The target is the polyhydroxyalkanoic acid system protein from Gammaproteobacteria.

Target sequence: MSQQEQRVATIKISKQHNKPTEEIEELVDDLRNVLEGKYGCSCSRNGDELVIERRGVNGLVKLGDEKVDVDIKLGPMMGMFANQLKPFIEDQLDAHLNED

Starting antibody Fv, numbered sequentially along each chain: VH: EVQLVESGGGVVQPGGSLRLSCVASGFTFSESNMNWVRQAPGKGLEWVAFVLVGGDMKYYAESVRGRFTISRDDSKNTVFLQMDSLRPEDTAIYYCAKTDPPKFFLDVMGPMDHWGQGTLVTVSS VL: QSALTQPASVSGSPGQSITISCTGTTSDVEKYDIDSWYQQHPGKAPKAIIFDVSKRLSGISNRFSGSKFGNTASLTISGLQAEDEADYYCAADTIEEAALFGGGTKVTVL

Modelled complex:
């Protein structure tokens, strides 16, 4: 069995929430602003999914009624950035989906 | 001067194993990503495997996944390719090549900017 | 079989310009970022000549230029010389592969 070898570096985050649609749309807007503006990604919306694309980065955010799921894959040259990008995404989710 | 020298090629029967080595000099090996690329006789280039700085993250072409293992030993400036369950279609010249990683997320990705001269692997019955 | 299609051969006379195309053949499912070109003379290892679509590596003549339009990258060699006779490969990276090479183009100088 293959052990200790990753096929693709991946960021997976699941955050439970009980937020209204308006707050979820604000999360989408904030994610897009930073991912497009600061990280050079192309973001597009397909229903309840936000698709994130850049050379070496493929991401999908599923926007459920009770949770948000993030799945971002990083290609060979970008894999080293997983540890930097994951906390940023978590912070954005926390800013919108935590109670307060 | 950057140098990459492959070794370990040879003739082996189908189902056999070989271990290739590539010894590097003239640059900081521990700060470079390393590749294996192969070229079957009369054919084009095919990327085979990639190992990041640090050695923990490894990527493989589908044609070799589960059979080949890339690894690195930074103390010896060496990258390895362990090839198991060899098939006739694995017959090729195997090159090692280096790529400098981006330092920042938005940096330009560099090419395979230095290559060795290759080592021949022949898998025949 | 490569998902990056190059012509099998291109020829030109000394002093002329030639262009080698490289086109991704996939539809909406997979997207290739074709960004680099490699030159290989017979019996030699490949050598990178262009990266980031149009940037030349150090020591590469300004007769070599790269460009991209849509899903097609192009390598142009101006002022063709005998030493340009070689095989040329475009390359892209994918989310799973560090490099995906085109099938290669043999350049012949007449």
């Amino acid at each position: 069995m293959s052990q200790q070898e990753q096929r693709v570096a991946t960021i997976k985050i699941s955050k439970q929430h009980n937020k209204p649609t308006e707050e979820i749309e604000e999360l989408v807007d904030d994610l897009r602003n930073v991912l497009e503006g600061k990280y050079g990604c192309s973001c597009s919306r397909n229903g309840d999914e936000l698709v994130i694309e850049r050379r070496g980065v493929n991401g999908l955010v599923k926007l459920g009624d009770e949770k948000v799921d993030v799945d971002i894959k990083l290609g060979p040259m970008m894999g080293m950035f997983a540890n930097q990008l994951k906390p940023f995404i978590e912070d954005q989710l926390d800013a919108h989906l935590n109670e307060d | 001067e950057v140098q990459l020298v492959e070794s370990g090629g040879g003739v082996v029967q189908p189902g056999g194993s070989l271990r290739l080595s590539c010894v590097a000099s003239g640059f900081t090996f521990s700060e470079s990503n390393m590749n294996w690329v192969r070229q079957a006789p009369g054919k084009g280039l095919e990327w085979v495997a990639f190992v990041l700085v640090g050695g923990d993250m490894k990527y493989y072409a589908e044609s070799v996944r589960g059979r080949f293992t890339i690894s690195r030993d930074d103390s010896k400036n060496t990258v390895f390719l362990q090839m198991d369950s060899l098939r006739p279609e694995d017959t090729a010249i195997y090159y090692c090549a280096k790529t400098d990683p981006p330092k920042f997320f938005l940096d330009v990705m560099g090419p395979m900017d230095h290559w060795g001269q290759g080592t021949l692997v022949t898998v025949s019955s | 079989q490569s998902a990056l299609t190059q012509p099998a051969s291109v020829s030109g006379s000394p002093g002329q310009s030639i262009t080698i195309s490289c086109t991704g053949t996939t539809s909406d499912v997979e997207k290739y970022d074709i960004d680099s070109w490699y030159q290989q003379h017979p019996g030699k290892a490949p050598k990178a000549i262009i990266f980031d679509v149009s940037k030349r590596l150090s020591g590469i003549s300004n007769r070599f230029s790269g460009s991209k339009f849509g899903n097609t990258a192009s390598l142009t060699i101006s002022g063709l010389q005998a030493e340009d006779e070689a095989d040329y490969y475009c390359a892209a990276d994918t989310i799973e592969e560090a490099a995906l090479f085109g099938g290669g183009t043999k350049v012949t100088v007449l």

All structures and binding outcomes described here were computed, not measured.

The first design paired heavy P102T with light T94S, and predicted affinity fell far below that of the starting baseline. Heavy P102 had rested against target F81, while light T94 only grazed target G75 and P76. The variant could not be placed reliably. Losing proline's rigidity may have loosened CDR-H3, but either mutation could have been responsible.

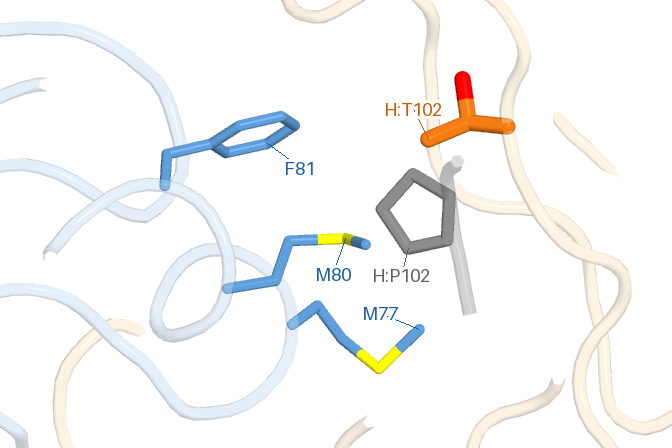
Heavy P102T beside target M77, M80 and F81, with the old side chain gray, the new one orange and target residues blue. In every panel, a dashed line is a polar contact in that particular model; only those that persist from model to model count as bonds in the text.

With heavy L52V and Y59V, the binder likely ranked below the baseline. In CDR-H2, L52 had covered target G79 and M80, and Y59 had lain against target R7, G75 and P76 while hydrogen bonding to the backbone of A9 and L74. No dependable pose emerged, but valine is shorter than either residue and lacks tyrosine's hydroxyl.

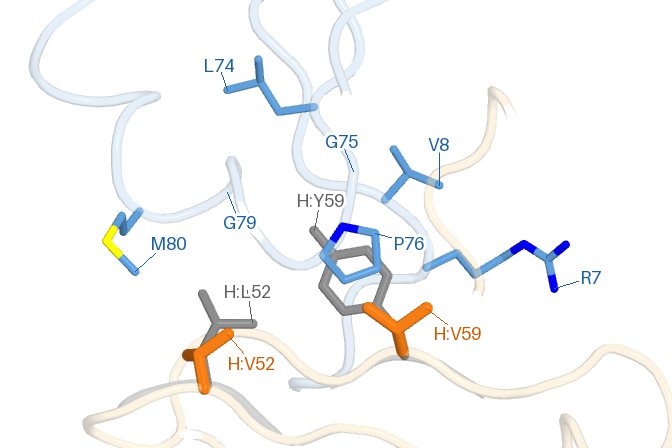
Heavy L52V and Y59V laid onto the baseline pose, near target R7, L74, P76 and M80.

The model suggested that heavy F50Y with D107G left affinity much lower. Heavy F50 had sat against target P76 and M77, whereas D107 scarcely reached target R54. The new pose was uncertain, so a hydroxyl crowding a nonpolar contact and a glycine slackening CDR-H3 both remained possible causes.

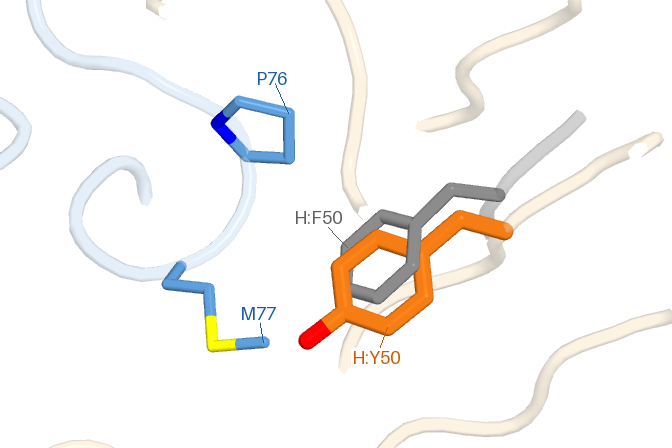
Heavy F50Y beside target P76 and M77.

Our model estimated that heavy Y59E with light A98Y diminished binding, and it could not settle the variant's position. Glutamate would put a charge where heavy Y59's ring had met target G75 and P76. Light A98, in CDR-L3, also touched P76, and a tyrosine there may have been too bulky.

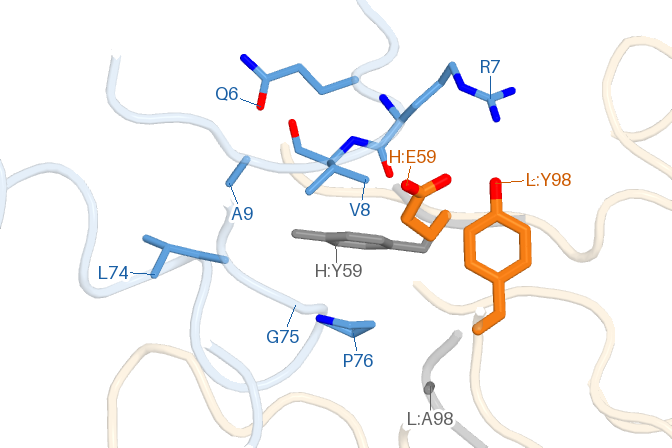
Heavy Y59E and light A98Y laid onto the baseline pose, near target R7, A9, L74, G75 and P76.

Heavy F105P, in CDR-H3, greatly improved predicted affinity. The phenylalanine had contacted target Y39, R54, M78 and F81. Proline kept only Y39 and F81, along with the backbone hydrogen bond to R54. Elsewhere, heavy K58 gained a backbone-to-backbone hydrogen bond with target R7 and heavy L106 reached target K38, while heavy F50 lost target M77. Proline plausibly braced the loop and let the binder seat better. This design became the baseline.

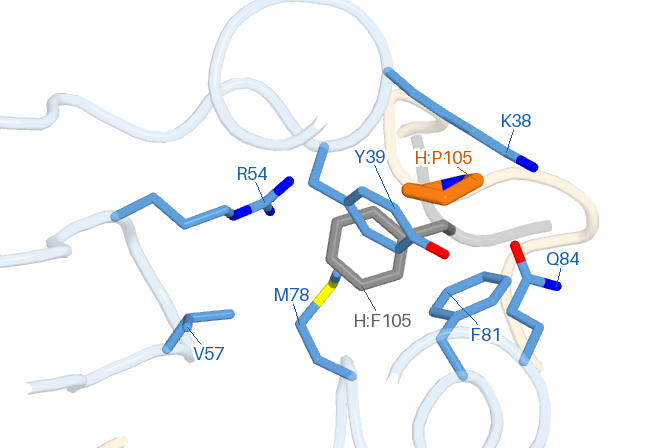
Heavy F105P among target K38, Y39, R54, M78 and F81.

With heavy Y59P, the binder likely ranked far below the new baseline, and its placement was unreliable. Heavy Y59 had by now nestled against target V8, G75 and P76, hydrogen bonding to the backbone of A9, L74 and G75. Proline could supply neither that reach nor those bonds.

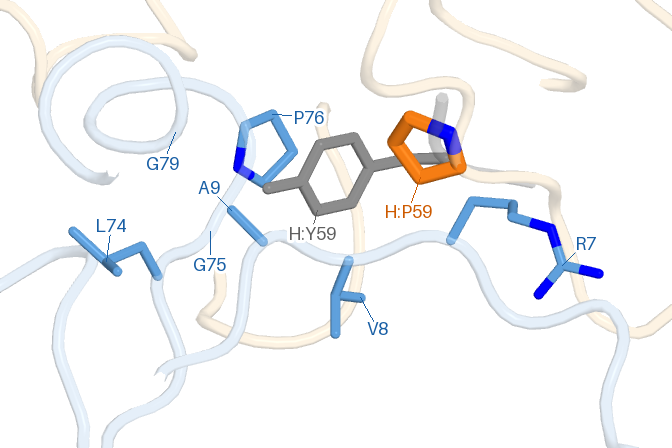
Heavy Y59P laid onto the baseline pose, near target V8, A9, L74, G75 and P76.

The model suggested that heavy P102Y left affinity much lower. An aromatic ring might seem a natural partner for target F81, which the proline had touched, but no convincing complex formed. Since threonine had also fared poorly here, albeit in a pair, proline's compact shape or backbone restraint probably mattered.

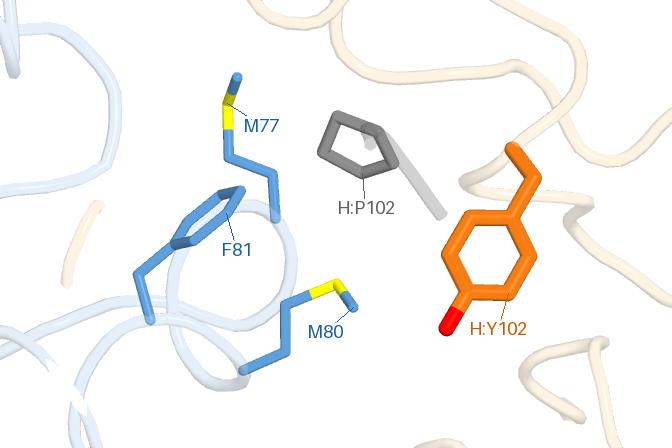
Heavy P102Y laid onto the baseline pose, near target M77, M80 and F81.

Our model estimated that heavy Y59L sharply diminished binding, again without a trustworthy pose. Leucine offered nonpolar bulk for target V8 and P76, but no flat ring and no hydroxyl for the target backbone. Hydrophobicity alone was apparently insufficient.

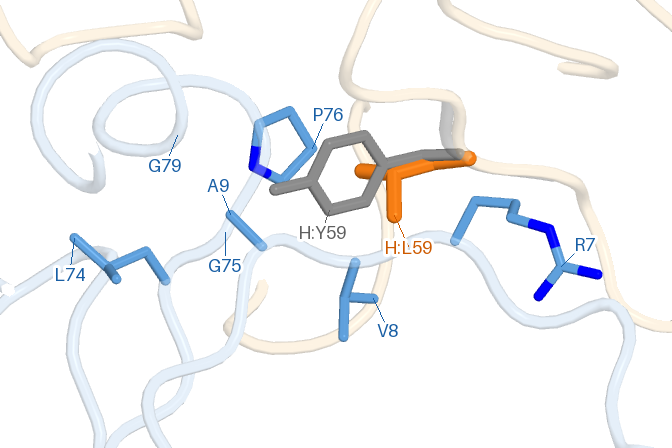
Heavy Y59L laid onto the baseline pose, near target V8, A9, L74, G75 and P76.

Heavy M57L with light D35K greatly weakened predicted affinity and left the pose unresolved. Heavy M57 had touched target A9, and light D35, in CDR-L1, had formed a salt bridge with target R55. Facing that arginine with a lysine was the likelier culprit, though the mutations were not separated.

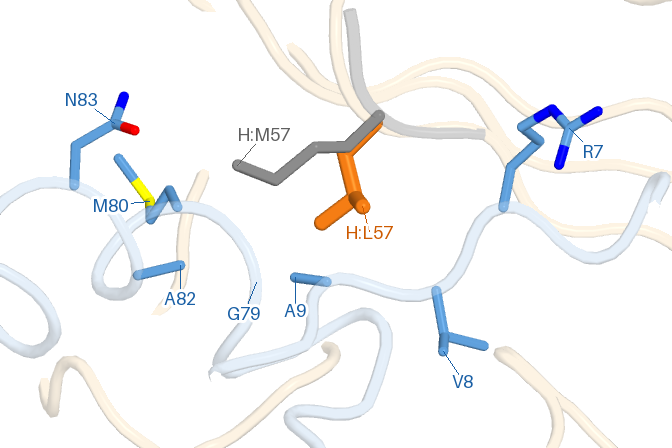
Heavy M57L laid onto the baseline pose, near target V8, A9, A82 and N83.

With light T94I, the binder likely ranked far below the baseline and had no well-defined placement. The threonine had only brushed target G75 and P76, so the contacts did not explain the loss. It may have helped shape CDR-L3, where neighboring light I95 lay across target G56 to N58 and K73 to G75.

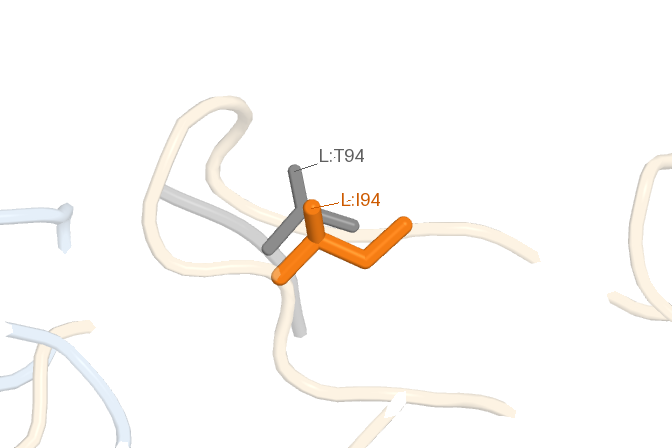
Light T94I laid onto the baseline pose, with no target residue close enough to be drawn.

The model suggested that heavy P105T with light D33H left affinity much lower. Threonine kept the proline's contacts with target Y39, F81 and R54, and added contact with K38, including a hydrogen bond to its backbone. Light H33 still touched target R55, as the aspartate had. These contacts gave no reason for the drop, but lost loop rigidity or lost negative charge near R55 might account for it.

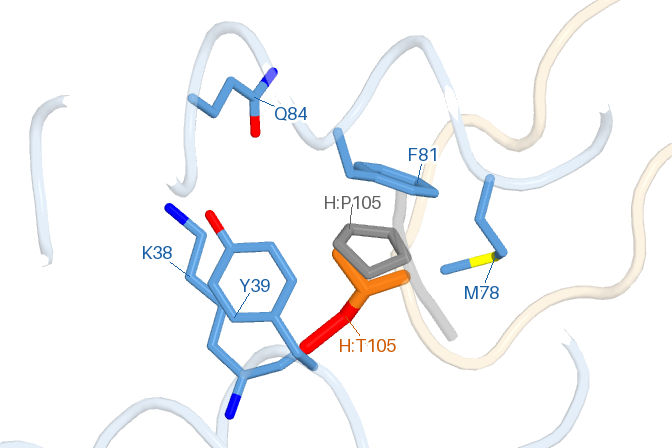
Heavy P105T beside target K38, Y39, M78 and F81.

Our model estimated that heavy P105A with L106D strongly diminished binding. Heavy P105 had met target Y39 and F81, and L106 had leaned on target K38 and Y39. Although aspartate might have paired with K38, no reliable pose appeared. The design gave up both the proline's restraint and the leucine's nonpolar surface, and either could have mattered.

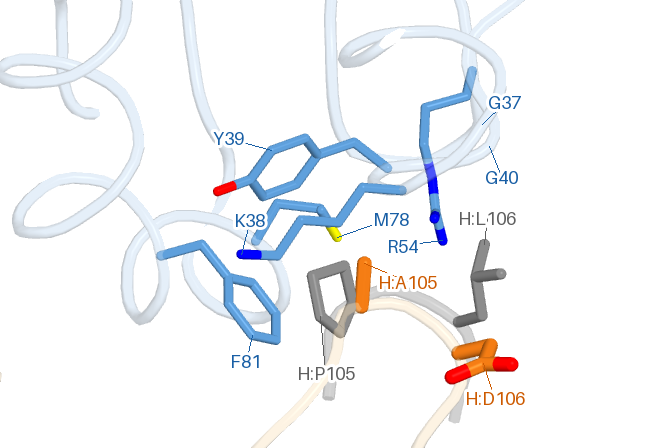
Heavy P105A and L106D near target K38, Y39, R54 and F81.

Heavy F104L left predicted affinity about where it was, and the baseline stayed. Both side chains merely skimmed target F81, suggesting that this CDR-H3 ring contributed little.

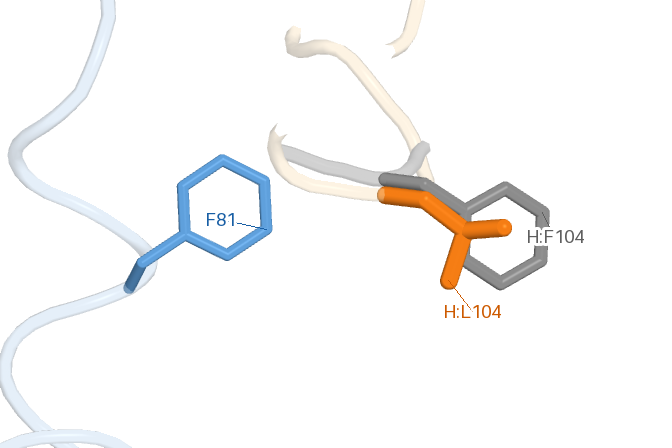
Heavy F104L beside target F81.

With heavy Y59L and light D93A, the binder likely ranked far below the baseline and could not be positioned with confidence. Alanine removed light D93's salt bridge with target R55. However, heavy Y59L had already caused a large predicted loss alone, so the value of that bridge could not be judged.

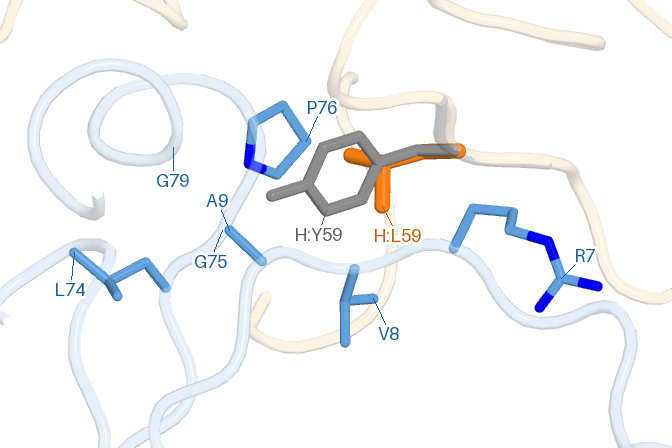
Heavy Y59L laid onto the baseline pose, near target V8, A9, L74, G75 and P76.

The model suggested that heavy M57Y with light E96D left affinity higher. Where methionine had touched only target A9, tyrosine spread across V8, A9 and A82 and hydrogen bonded to N83, its ring suiting the small nonpolar residues and its hydroxyl the amide. Light E96 had hardly met target P76, whereas D96 formed a salt bridge with target K73. Either could have supplied the gain, and both entered the baseline.

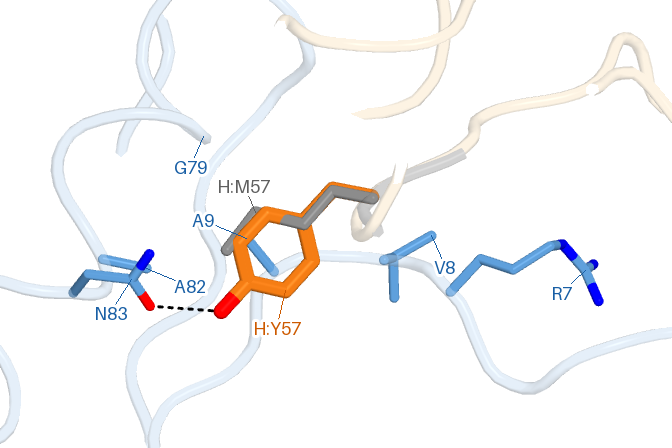
Heavy M57Y beside target V8, A9, A82 and N83.

Our model estimated that heavy F50V with F104G boosted binding. Heavy F50 had regained target M77 in this baseline, but valine touched only P76. Glycine at heavy 104 stayed as marginal to target F81 as the phenylalanine had been, and heavy L52 and P102 both lost target M80. The contacts did not explain the gain, though shedding bulk may have relieved crowding. Both mutations were carried forward.

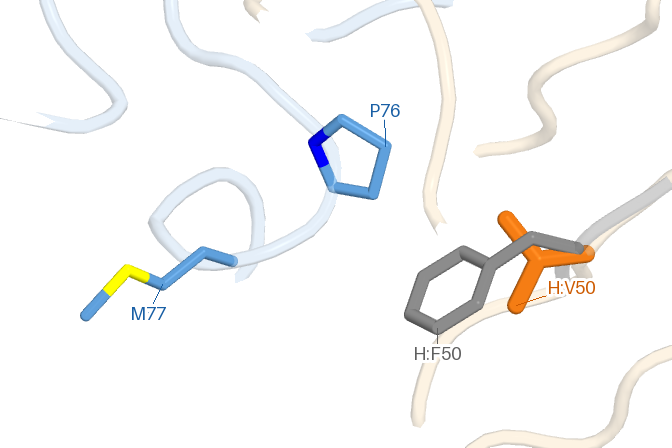
Heavy F50V beside target P76 and M77.

Heavy D107Y with light E97D weakened predicted affinity, so the baseline stood. Heavy D107 had just grazed target M77, and tyrosine made no lasting target contact. Light 97 remained at the fringe of target P76. Such slight contacts left the loss unexplained.

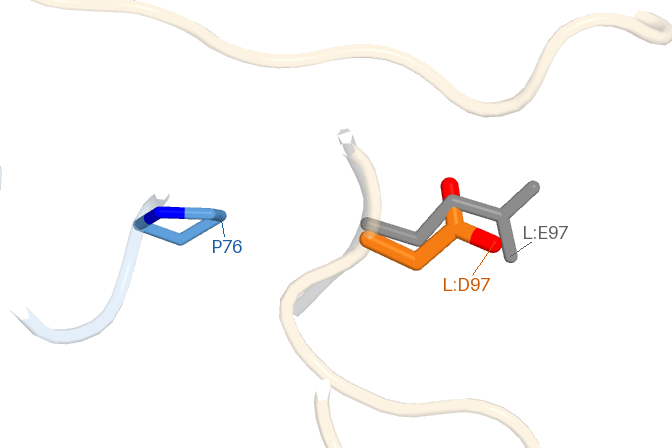
Light E97D beside target P76.

The best design therefore carried heavy F50V, M57Y, F104G and F105P, plus light E96D. It was predicted to bind far better than the start, with a confidently modelled interface, although the salt bridge from light D96 to target K73 was no longer evident.

Final sequence: VH: EVQLVESGGGVVQPGGSLRLSCVASGFTFSESNMNWVRQAPGKGLEWVAVVLVGGDYKYYAESVRGRFTISRDDSKNTVFLQMDSLRPEDTAIYYCAKTDPPKGPLDVMGPMDHWGQGTLVTVSS VL: QSALTQPASVSGSPGQSITISCTGTTSDVEKYDIDSWYQQHPGKAPKAIIFDVSKRLSGISNRFSGSKFGNTASLTISGLQAEDEADYYCAADTIDEAALFGGGTKVTVL

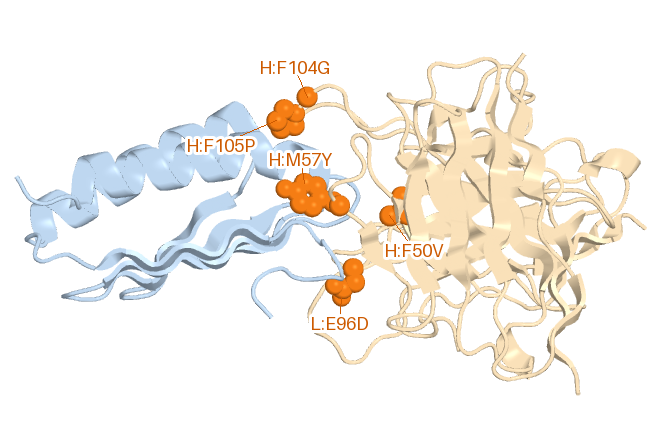
The whole final complex, with the target pale blue, the binder pale orange and side chains that differ from the start as orange spheres.

Taken together, the predictions favored tyrosine at heavy 59, with a ring for target V8, G75 and P76 and a hydroxyl for the nearby backbone. They also favored prolines at heavy 102 and 105 against target F81 and, for 105, Y39. With less certainty, because they arrived in pairs, they supported tyrosine at heavy 57 reaching target N83, aspartate at light 96, and smaller residues at heavy 50 and 104.

The preferred interface also kept aspartates at light 33, 35 and 93 around target R55, small light A98 against target P76, and nonpolar heavy L52, P101, L106 and M109 and light I95, although none of these was tested alone. The predictions argued against replacing heavy Y59, P102 or P105, enlarging light T94, or, more tentatively, putting positive charge opposite target R55.